Minibinder design against the bacterial FAD assembly factor SdhE

Target sequence, SdhE: MRRYILGAHANIEKDRGLDDRRKRLLYRANHCGMKENDVLLGRFAHARLPELSEGEVDLFENIMNHSDNDLYNWLTGREPTPDFVDSPVLRQIKEFNEKS

Starting minibinder: SLEEEIKEIKELIEESKKKAKKNKEILKELKNAKPDEYGKKLKKYGMKNEKEVEALKNFLKATDSYIKYLEELYKEKKKKLNQ

Backbone model:
């Protein structure tokens, strides 16, 4: 079982829908400072944010607090991901974009 | 199956706890660093500045939240399995 899908698989998390926090995060993911990041983060957020657990949403929000340039370099593999950024949600974003 | 889900949740809990322990030790090492060693330790762990040390602290908070979620999920599924 893939890590992120376990949270979405839980009955508790499936019944929440998009609350105000997730709506704000979706807006942020689609309005990054870079067009490339709008695609990398926005597409993931649109597809997966409704299904993420609260803990996974916390991890997603933490990722979005990094600079646009760092996020671009990490998500595209131009730079290695530091240990303090490398979370299950970051890996999900990378995997999501590798399959597109 | 419910049993496979429970096993996977337990594995995620253990992995997340291991990552949290590792990152807590990094933060402790930075707090205890002498001023002339601090910059080298930041670089050792891939941190560029104090904003990234704050990102490490926030990462730990988010990881703790994720672990708590997984532990509650584990309890709920174990209860269902035992019914």
């Amino acid at each position: 079982m893939r890590r992120y899908i376990l949270g979405a698989h839980a009955n508790i998390e499936k019944d929440r829908g998009l609350d105000d926090r997730r709506k704000r995060l979706l807006y942020r993911a689609n309005h990054c400072g870079m067009k490339e990041n709008d695609v990398l983060l926005g597409r993931f957020a649109h597809a997966r944010l409704p299904e993420l657990s609260e803990g996974e949403v916390d991890l997603f929000e933490n990722i979005m607090n990094h600079s646009d340039n760092d996020l671009y370099n990490w998500l595209t593999g131009r730079e290695p991901t530091p240990d303090f950024v490398d979370s299950p949600v970051l890996r999900q974003i990378k995997e999501f974009n590798e399959k597109s | 199956s419910l049993e496979e889900e429970i096993k996977e949740i337990k594995e995620l809990i253990e992995e997340s706890k291991k990552k949290a322990k590792k990152n807590k030790e990094i933060l402790k090492e930075l707090k205890n660093a002498k001023p002339d060693e601090y910059g080298k330790k930041l670089k050792k762990y891939g941190m560029k500045n104090e904003k990234e040390v704050e990102a490490l602290k926030n990462f730990l908070k988010a990881t703790d939240s994720y672990i708590k979620y997984l532990e509650e999920l584990y309890k709920e599924k174990k209860k269902k399995l035992n019914q």

Every structure and outcome here is a computed prediction, and none is a laboratory measurement.

The first mutant changes binder Phe59 to Gln, and the prediction is affinity-neutral. Phe59, in helix 3, packs against target Leu59, Phe84, Asp86 and Ser87. Glutamine instead hydrogen-bonds to the backbone of target Phe84 and Asp86, while the backbone of binder Ala55 gains a bond to target Asn62. The polar contacts seem to make up for the lost packing. The starting design remains the template, the best design so far on which each mutant is built.

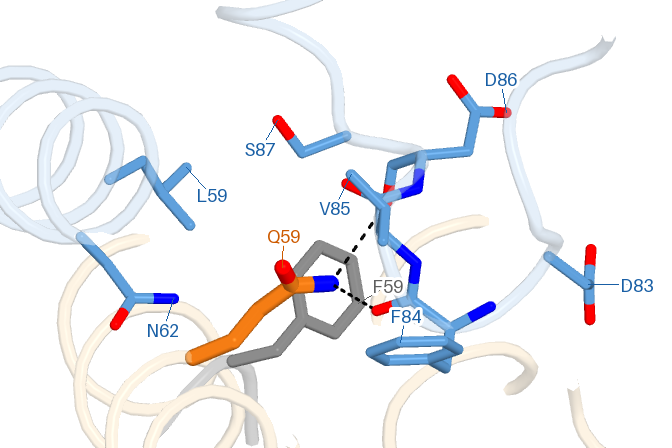
Binder Phe59 to Gln, with the old side chain in gray, the new one in orange and target residues, including Phe84 and Asp86, in blue. In every panel, a dashed line is a polar contact in that particular model; the text counts only contacts that most of the models share.

The binder is changed by Leu56 to Met, with no net effect on predicted binding. Both side chains reach from helix 3 to rest on target Phe84, so one medium-sized hydrophobic residue appears to serve as well as the other. The template keeps leucine.

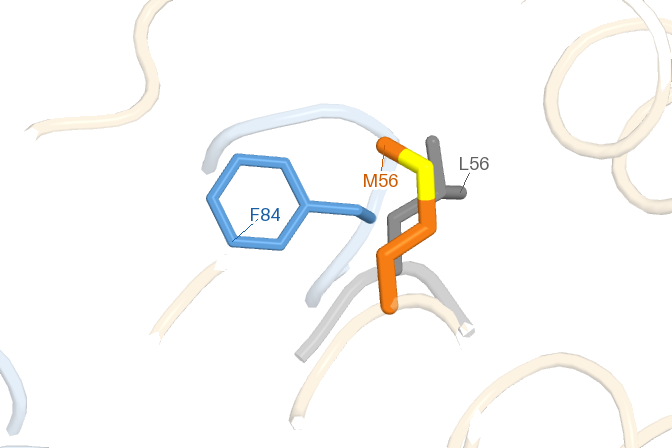
Binder Leu56 to Met beside target Phe84.

Lys19 to His leaves the binder about equally good in the prediction. The lysine, in helix 1, holds its positive charge near target Arg91. Histidine avoids that pairing, touches target Asp86 and hydrogen-bonds to the backbone of Asp83 and Asp86. Binder Lys22 and Asn23 also gain contacts with this target loop. The added contacts bring no clear advantage, and the template is unchanged.

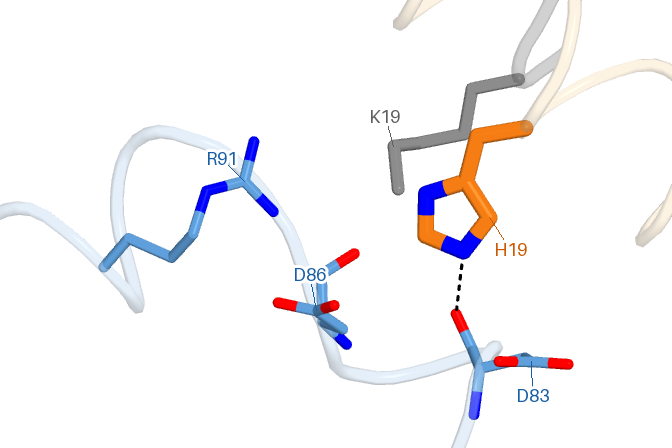
Binder Lys19 to His with target Asp83, Asp86 and Arg91.

For binder Glu52 to Tyr, the prediction is affinity-enhancing. The glutamate, in helix 3, lies against target Phe84 but puts a negative charge close to target Asp70. Tyrosine keeps the Phe84 contact, packs against Asp70 and forms a hydrogen bond with it. Binder Lys22 and Asn23 also add contacts with target Asp83. Replacing a repulsion with a hydrogen bond is the likely source of the gain. This mutant becomes the template.

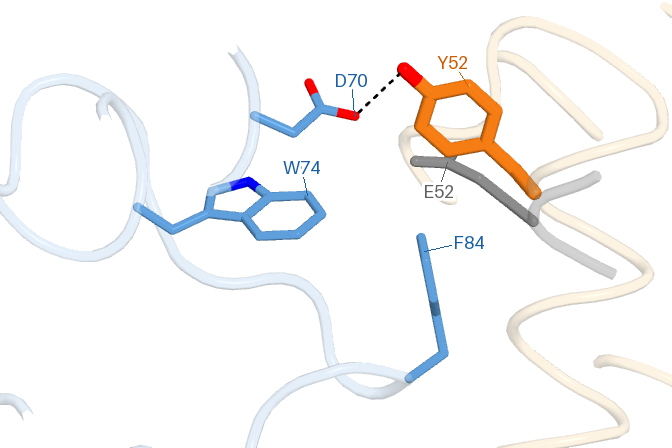
Binder Glu52 to Tyr with target Asp70, Trp74 and Phe84.

The binder is changed by Leu73 to Glu, and what follows is enhanced predicted binding. Neither residue at this helix 3 position makes a lasting contact with the target, although binder Leu12 now packs against target Pro88. An indirect effect on how the helices sit is possible, but the local contacts do not explain the gain. Glu73 joins Tyr52 in the template.

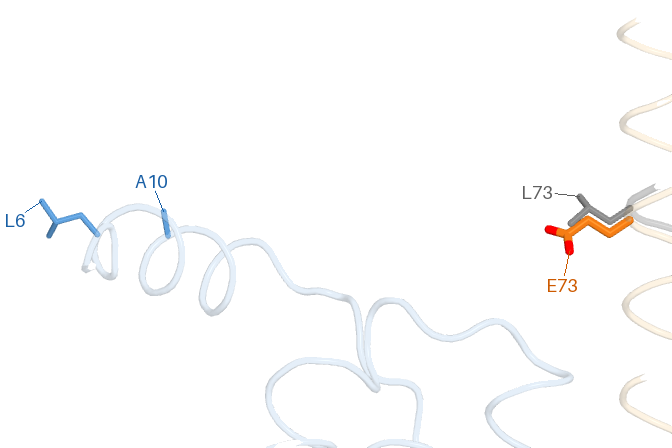
Binder Leu73 to Glu with target Leu6 and Ala10.

Ser16 to Asn leaves the binder much weaker in the prediction. Both residues, in helix 1, only graze target Pro88. Nearby, however, binder Leu12 loses its contact with Pro88, and binder Asn23 loses its packing and hydrogen bond with target Asp83. The larger side chain may keep helix 1 from settling against the target. The template retains serine.

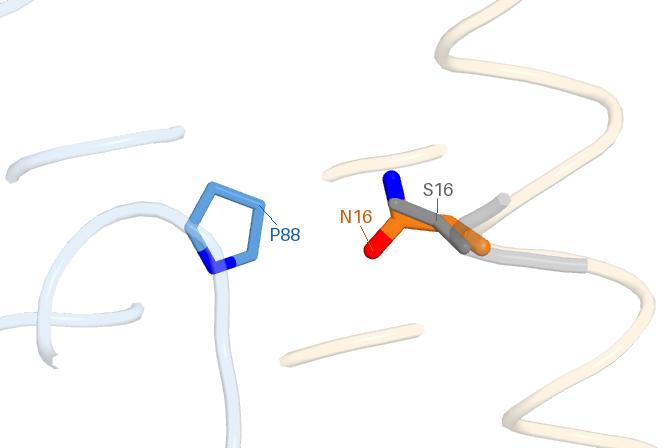
Binder Ser16 to Asn beside target Pro88.

Binder Lys19 to Asn is computed to be affinity-neutral. In the current template, Lys19 lies against target Asp83 and Asp86 and forms salt bridges with both. Asparagine trades these for a hydrogen bond to the Asp83 backbone. Together with the histidine mutant, this suggests that a neutral polar residue can stand in for the charge. The substitution is not kept.

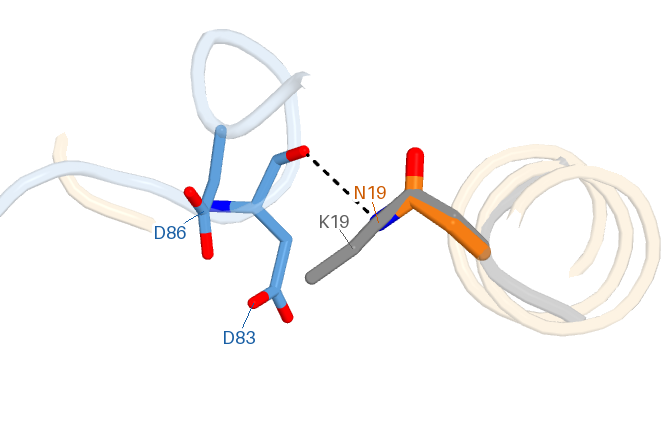
Binder Lys19 to Asn with target Asp83 and Asp86.

The binder is changed by Tyr38 to Leu, and the modelled result is stronger binding. This position is in helix 2, where neither side chain holds a contact with the target. The backbone of binder Asn58 gains a hydrogen bond to target Asn62, which may reflect a packing adjustment within the binder, though the cause is unclear. Leu38 is carried forward with Tyr52 and Glu73.

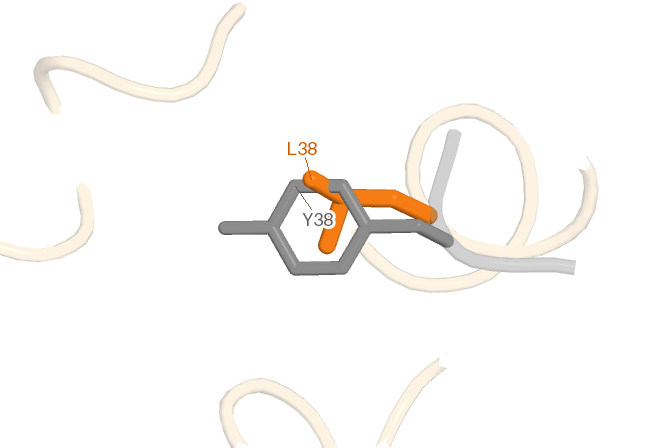
Binder Tyr38 to Leu, with no target residue near enough to be drawn.

Ala62 to Arg leaves a binder that is expected to be far weaker. Alanine, in helix 3, sits against target Asn62. Arginine still touches that residue, but it brings a positive charge near target Arg21, and the binder shifts on the target. Binder Asn23 moves from target Asp83 to Phe84, and binder Asn58 loses its backbone bond to target Asn62. Bulk and repulsion probably both contribute. Alanine stays in the template.

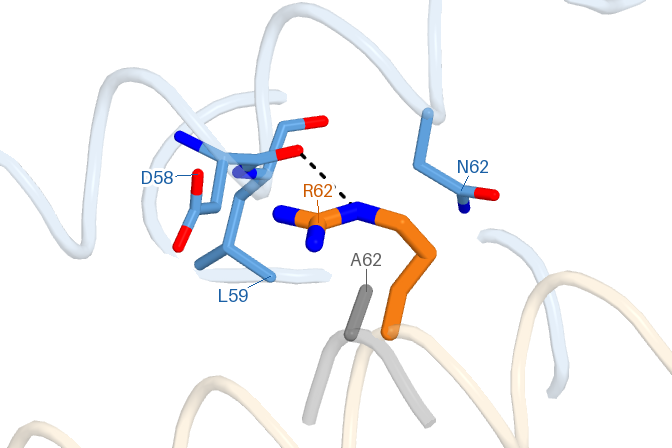
Binder Ala62 to Arg with target Asp58, Leu59 and Asn62.

For binder Asn23 to Met, the prediction is affinity-neutral. Asparagine, in helix 1, touches target Asp83 and hydrogen-bonds to its backbone. Methionine gives up the bond but spans target Asp83 and Phe84. Binder Lys19 gains hydrogen bonds to the backbone of this loop, while binder Lys19, Lys22 and Phe59 each lose some packing. The gains and losses appear to cancel, and the template stands.

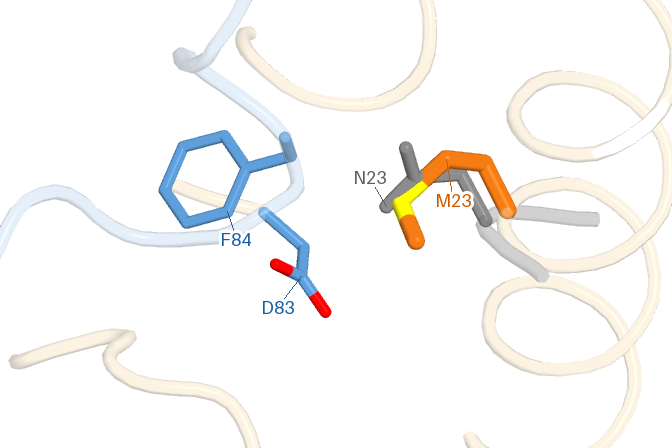
Binder Asn23 to Met with target Asp83 and Phe84.

The binder is changed by Tyr69 to Ile, and no net effect on binding is predicted. Either residue extends from helix 3 to cover target Glu54 and Gly55. This contact apparently needs neither the aromatic ring nor its hydroxyl. The template keeps tyrosine.

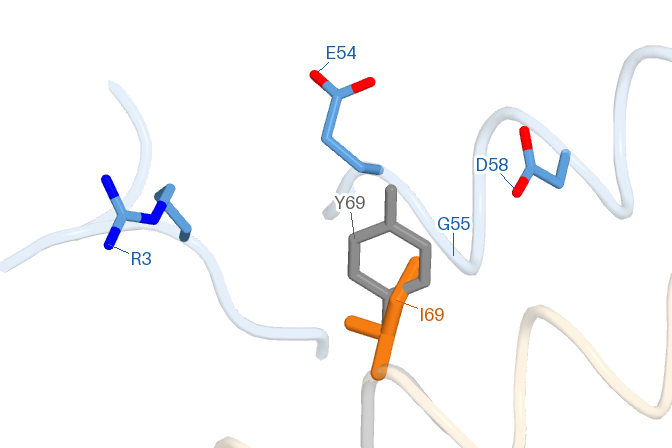
Binder Tyr69 to Ile near target Glu54 and Gly55, with the old binder overlaid on the new pose.

Phe59 to His leaves the binder with about the same predicted affinity. Phenylalanine now lies along target Phe84 through Ser87. Histidine keeps the packing with Phe84 and Val85 and, like glutamine, hydrogen-bonds to the backbone of Phe84 and Asp86. These bonds may offset losses elsewhere, including the salt bridge from binder Lys19 to target Asp83 and the bond from binder Asn58 to target Asn62. The template is unchanged.

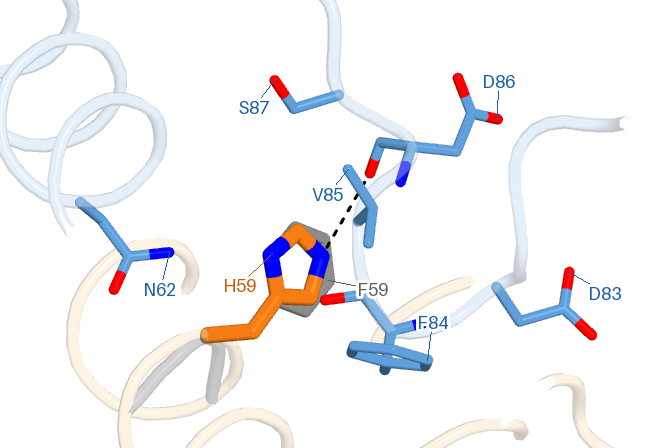
Binder Phe59 to His with target Asn62 and the loop from Asp83 to Ser87.

Binder Ser65 to Arg is modelled as affinity-neutral. Serine, in helix 3, hydrogen-bonds to target Asp58, and arginine forms a salt bridge with the same residue. Binder Tyr69 also picks up a contact with target Ser53. The cost of desolvating and ordering a long charged side chain may absorb any benefit. Serine is retained.

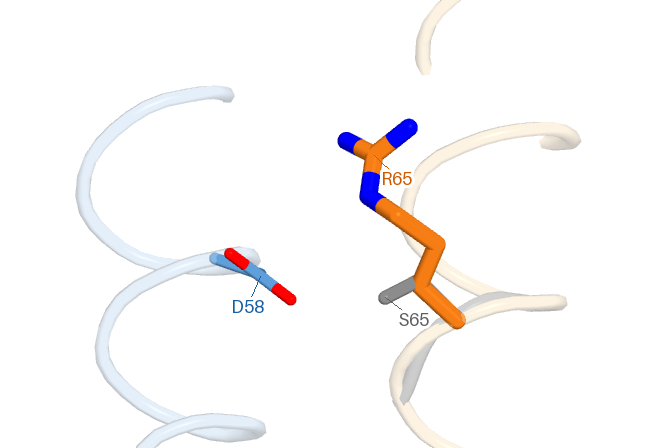
Binder Ser65 to Arg beside target Asp58, with the old binder overlaid on the new pose.

The binder is changed by Asn23 to Leu, with no net consequence for computed binding. Like methionine, leucine exchanges the hydrogen bond to the target Asp83 backbone for packing across Asp83 and Phe84. Binder Leu12 loses touch with target Pro88, and binder Lys19 and Phe59 stop packing against target Asp86. The new hydrophobic contact seems to compensate, but the substitution is not adopted.

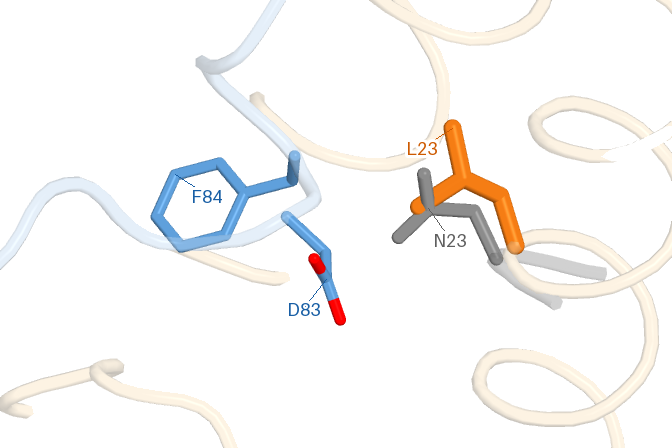
Binder Asn23 to Leu with target Asp83 and Phe84.

Met47 to Gly leaves a much weaker binder in the prediction. Methionine reaches from a binder loop onto target Phe84, whereas glycine makes no stable contact. Binder Tyr52 also loses its packing with target Asp70, and binder Asn23 slips from target Asp83 to Phe84. Removing hydrophobic cover from Phe84 is a likely cause, and glycine may also loosen the loop. The template keeps methionine.

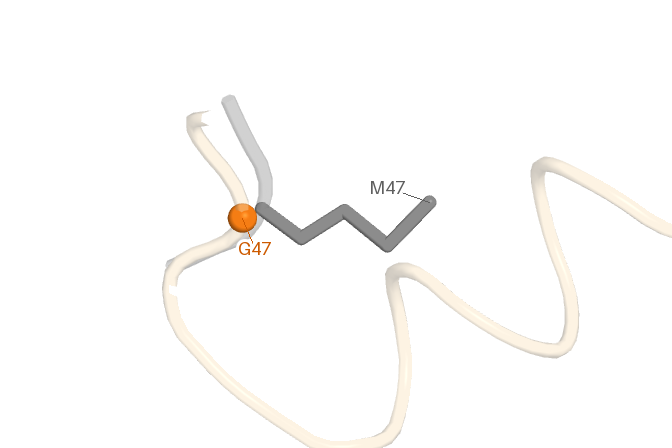
Binder Met47 to Gly, with the old binder overlaid on the new pose and no target residue near enough to be drawn.

For binder Ser16 to Ile, the prediction is strongly affinity-reducing. Isoleucine packs against target Pro88, which serine only brushes, but binder Leu12 loses its own contact there. Binder Lys19 loses its salt bridge to target Asp83 and its packing with Asp86, and ends up near target Arg91. Since polar asparagine and hydrophobic isoleucine both fare badly, size is the probable problem. Serine stays.

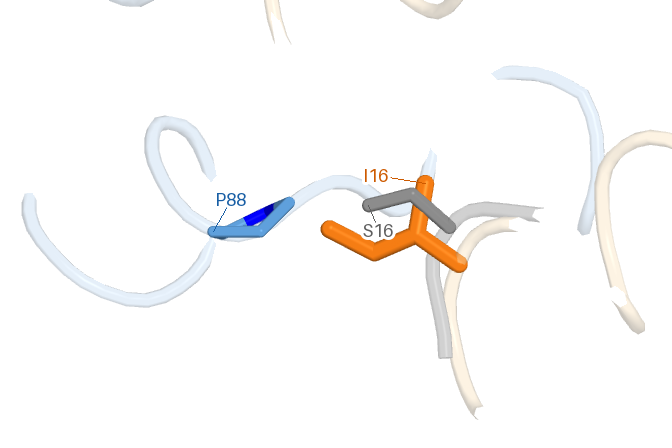
Binder Ser16 to Ile beside target Pro88.

The binder is changed by Phe59 to Leu, and what follows is impaired predicted binding. Leucine still touches target Phe84 and Val85 but no longer reaches Asp86 and Ser87, and binder Leu12, Asn23 and Asn58 each lose a contact. Glutamine and histidine also give up packing here, but they add hydrogen bonds to the target backbone. The leucine side chain cannot, which may explain the difference. The template retains phenylalanine.

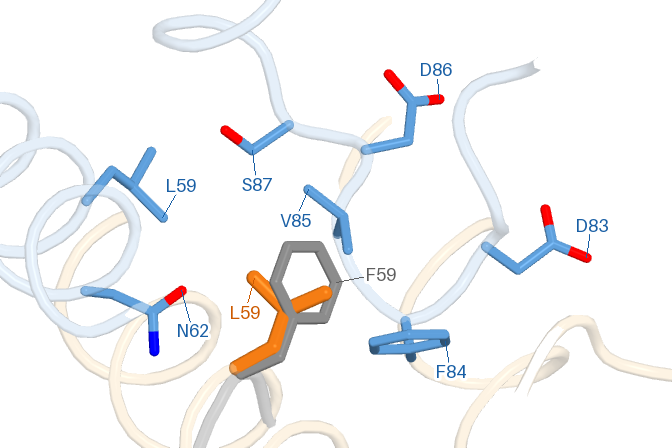
Binder Phe59 to Leu near target Phe84, Val85, Asp86 and Ser87, with the old binder overlaid on the new pose.

The best design carries Tyr38 to Leu, Glu52 to Tyr and Leu73 to Glu. It is predicted to bind far better than the starting design, and its interface is modelled with confidence.

Final sequence: SLEEEIKEIKELIEESKKKAKKNKEILKELKNAKPDELGKKLKKYGMKNEKYVEALKNFLKATDSYIKYLEEEYKEKKKKLNQ

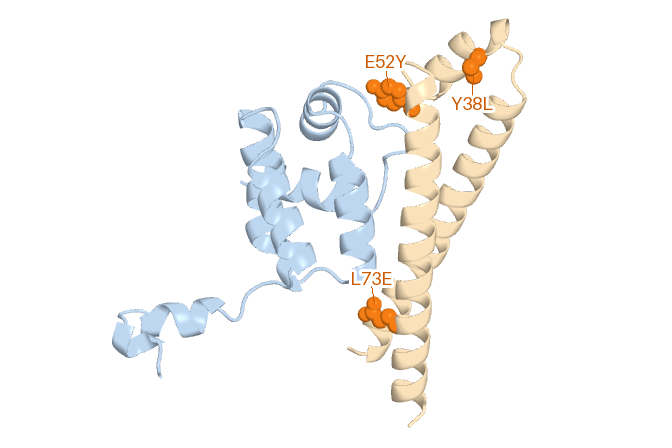
The final complex, with the target in pale blue, the binder in pale orange and the side chains that differ from the start as orange spheres.

The predictions favor a binder that surrounds target Phe84 with hydrophobic side chains, here binder Met47, Tyr52, Ala55, Leu56 and Phe59. Binder position 56 accepts leucine or methionine. Position 59 suits either a phenylalanine that spans the target loop or a polar residue that bonds to its backbone. At position 52, tyrosine is preferred to glutamate, probably because it bonds with target Asp70 instead of repelling it.

Around this core, the favored design matches the target's charges, pairing binder Lys19 with target Asp83 and Asp86, binder Lys22 with target Asp83, binder Lys48 with target Asp70 and Glu79, and binder Glu15 with target Arg91. Of these binder residues only Lys19 is varied, and neutral hydrogen-bonding residues do about as well. Binder Leu12 and Tyr66 cover target Pro88, and binder Ser65, Tyr66 and Tyr69 lie along the target helix from Glu54 to Leu59. There is latitude at binder position 23 (Asn, Met or Leu), position 65 (Ser or Arg) and position 69 (Tyr or Ile).

The predictions disfavor enlarging binder Ser16, putting a bulky positive residue in place of Ala62, removing the Met47 side chain, and trimming Phe59 without supplying hydrogen bonds. They also favor leucine at binder position 38 and glutamate at position 73, so positions with no lasting target contact deserve attention too.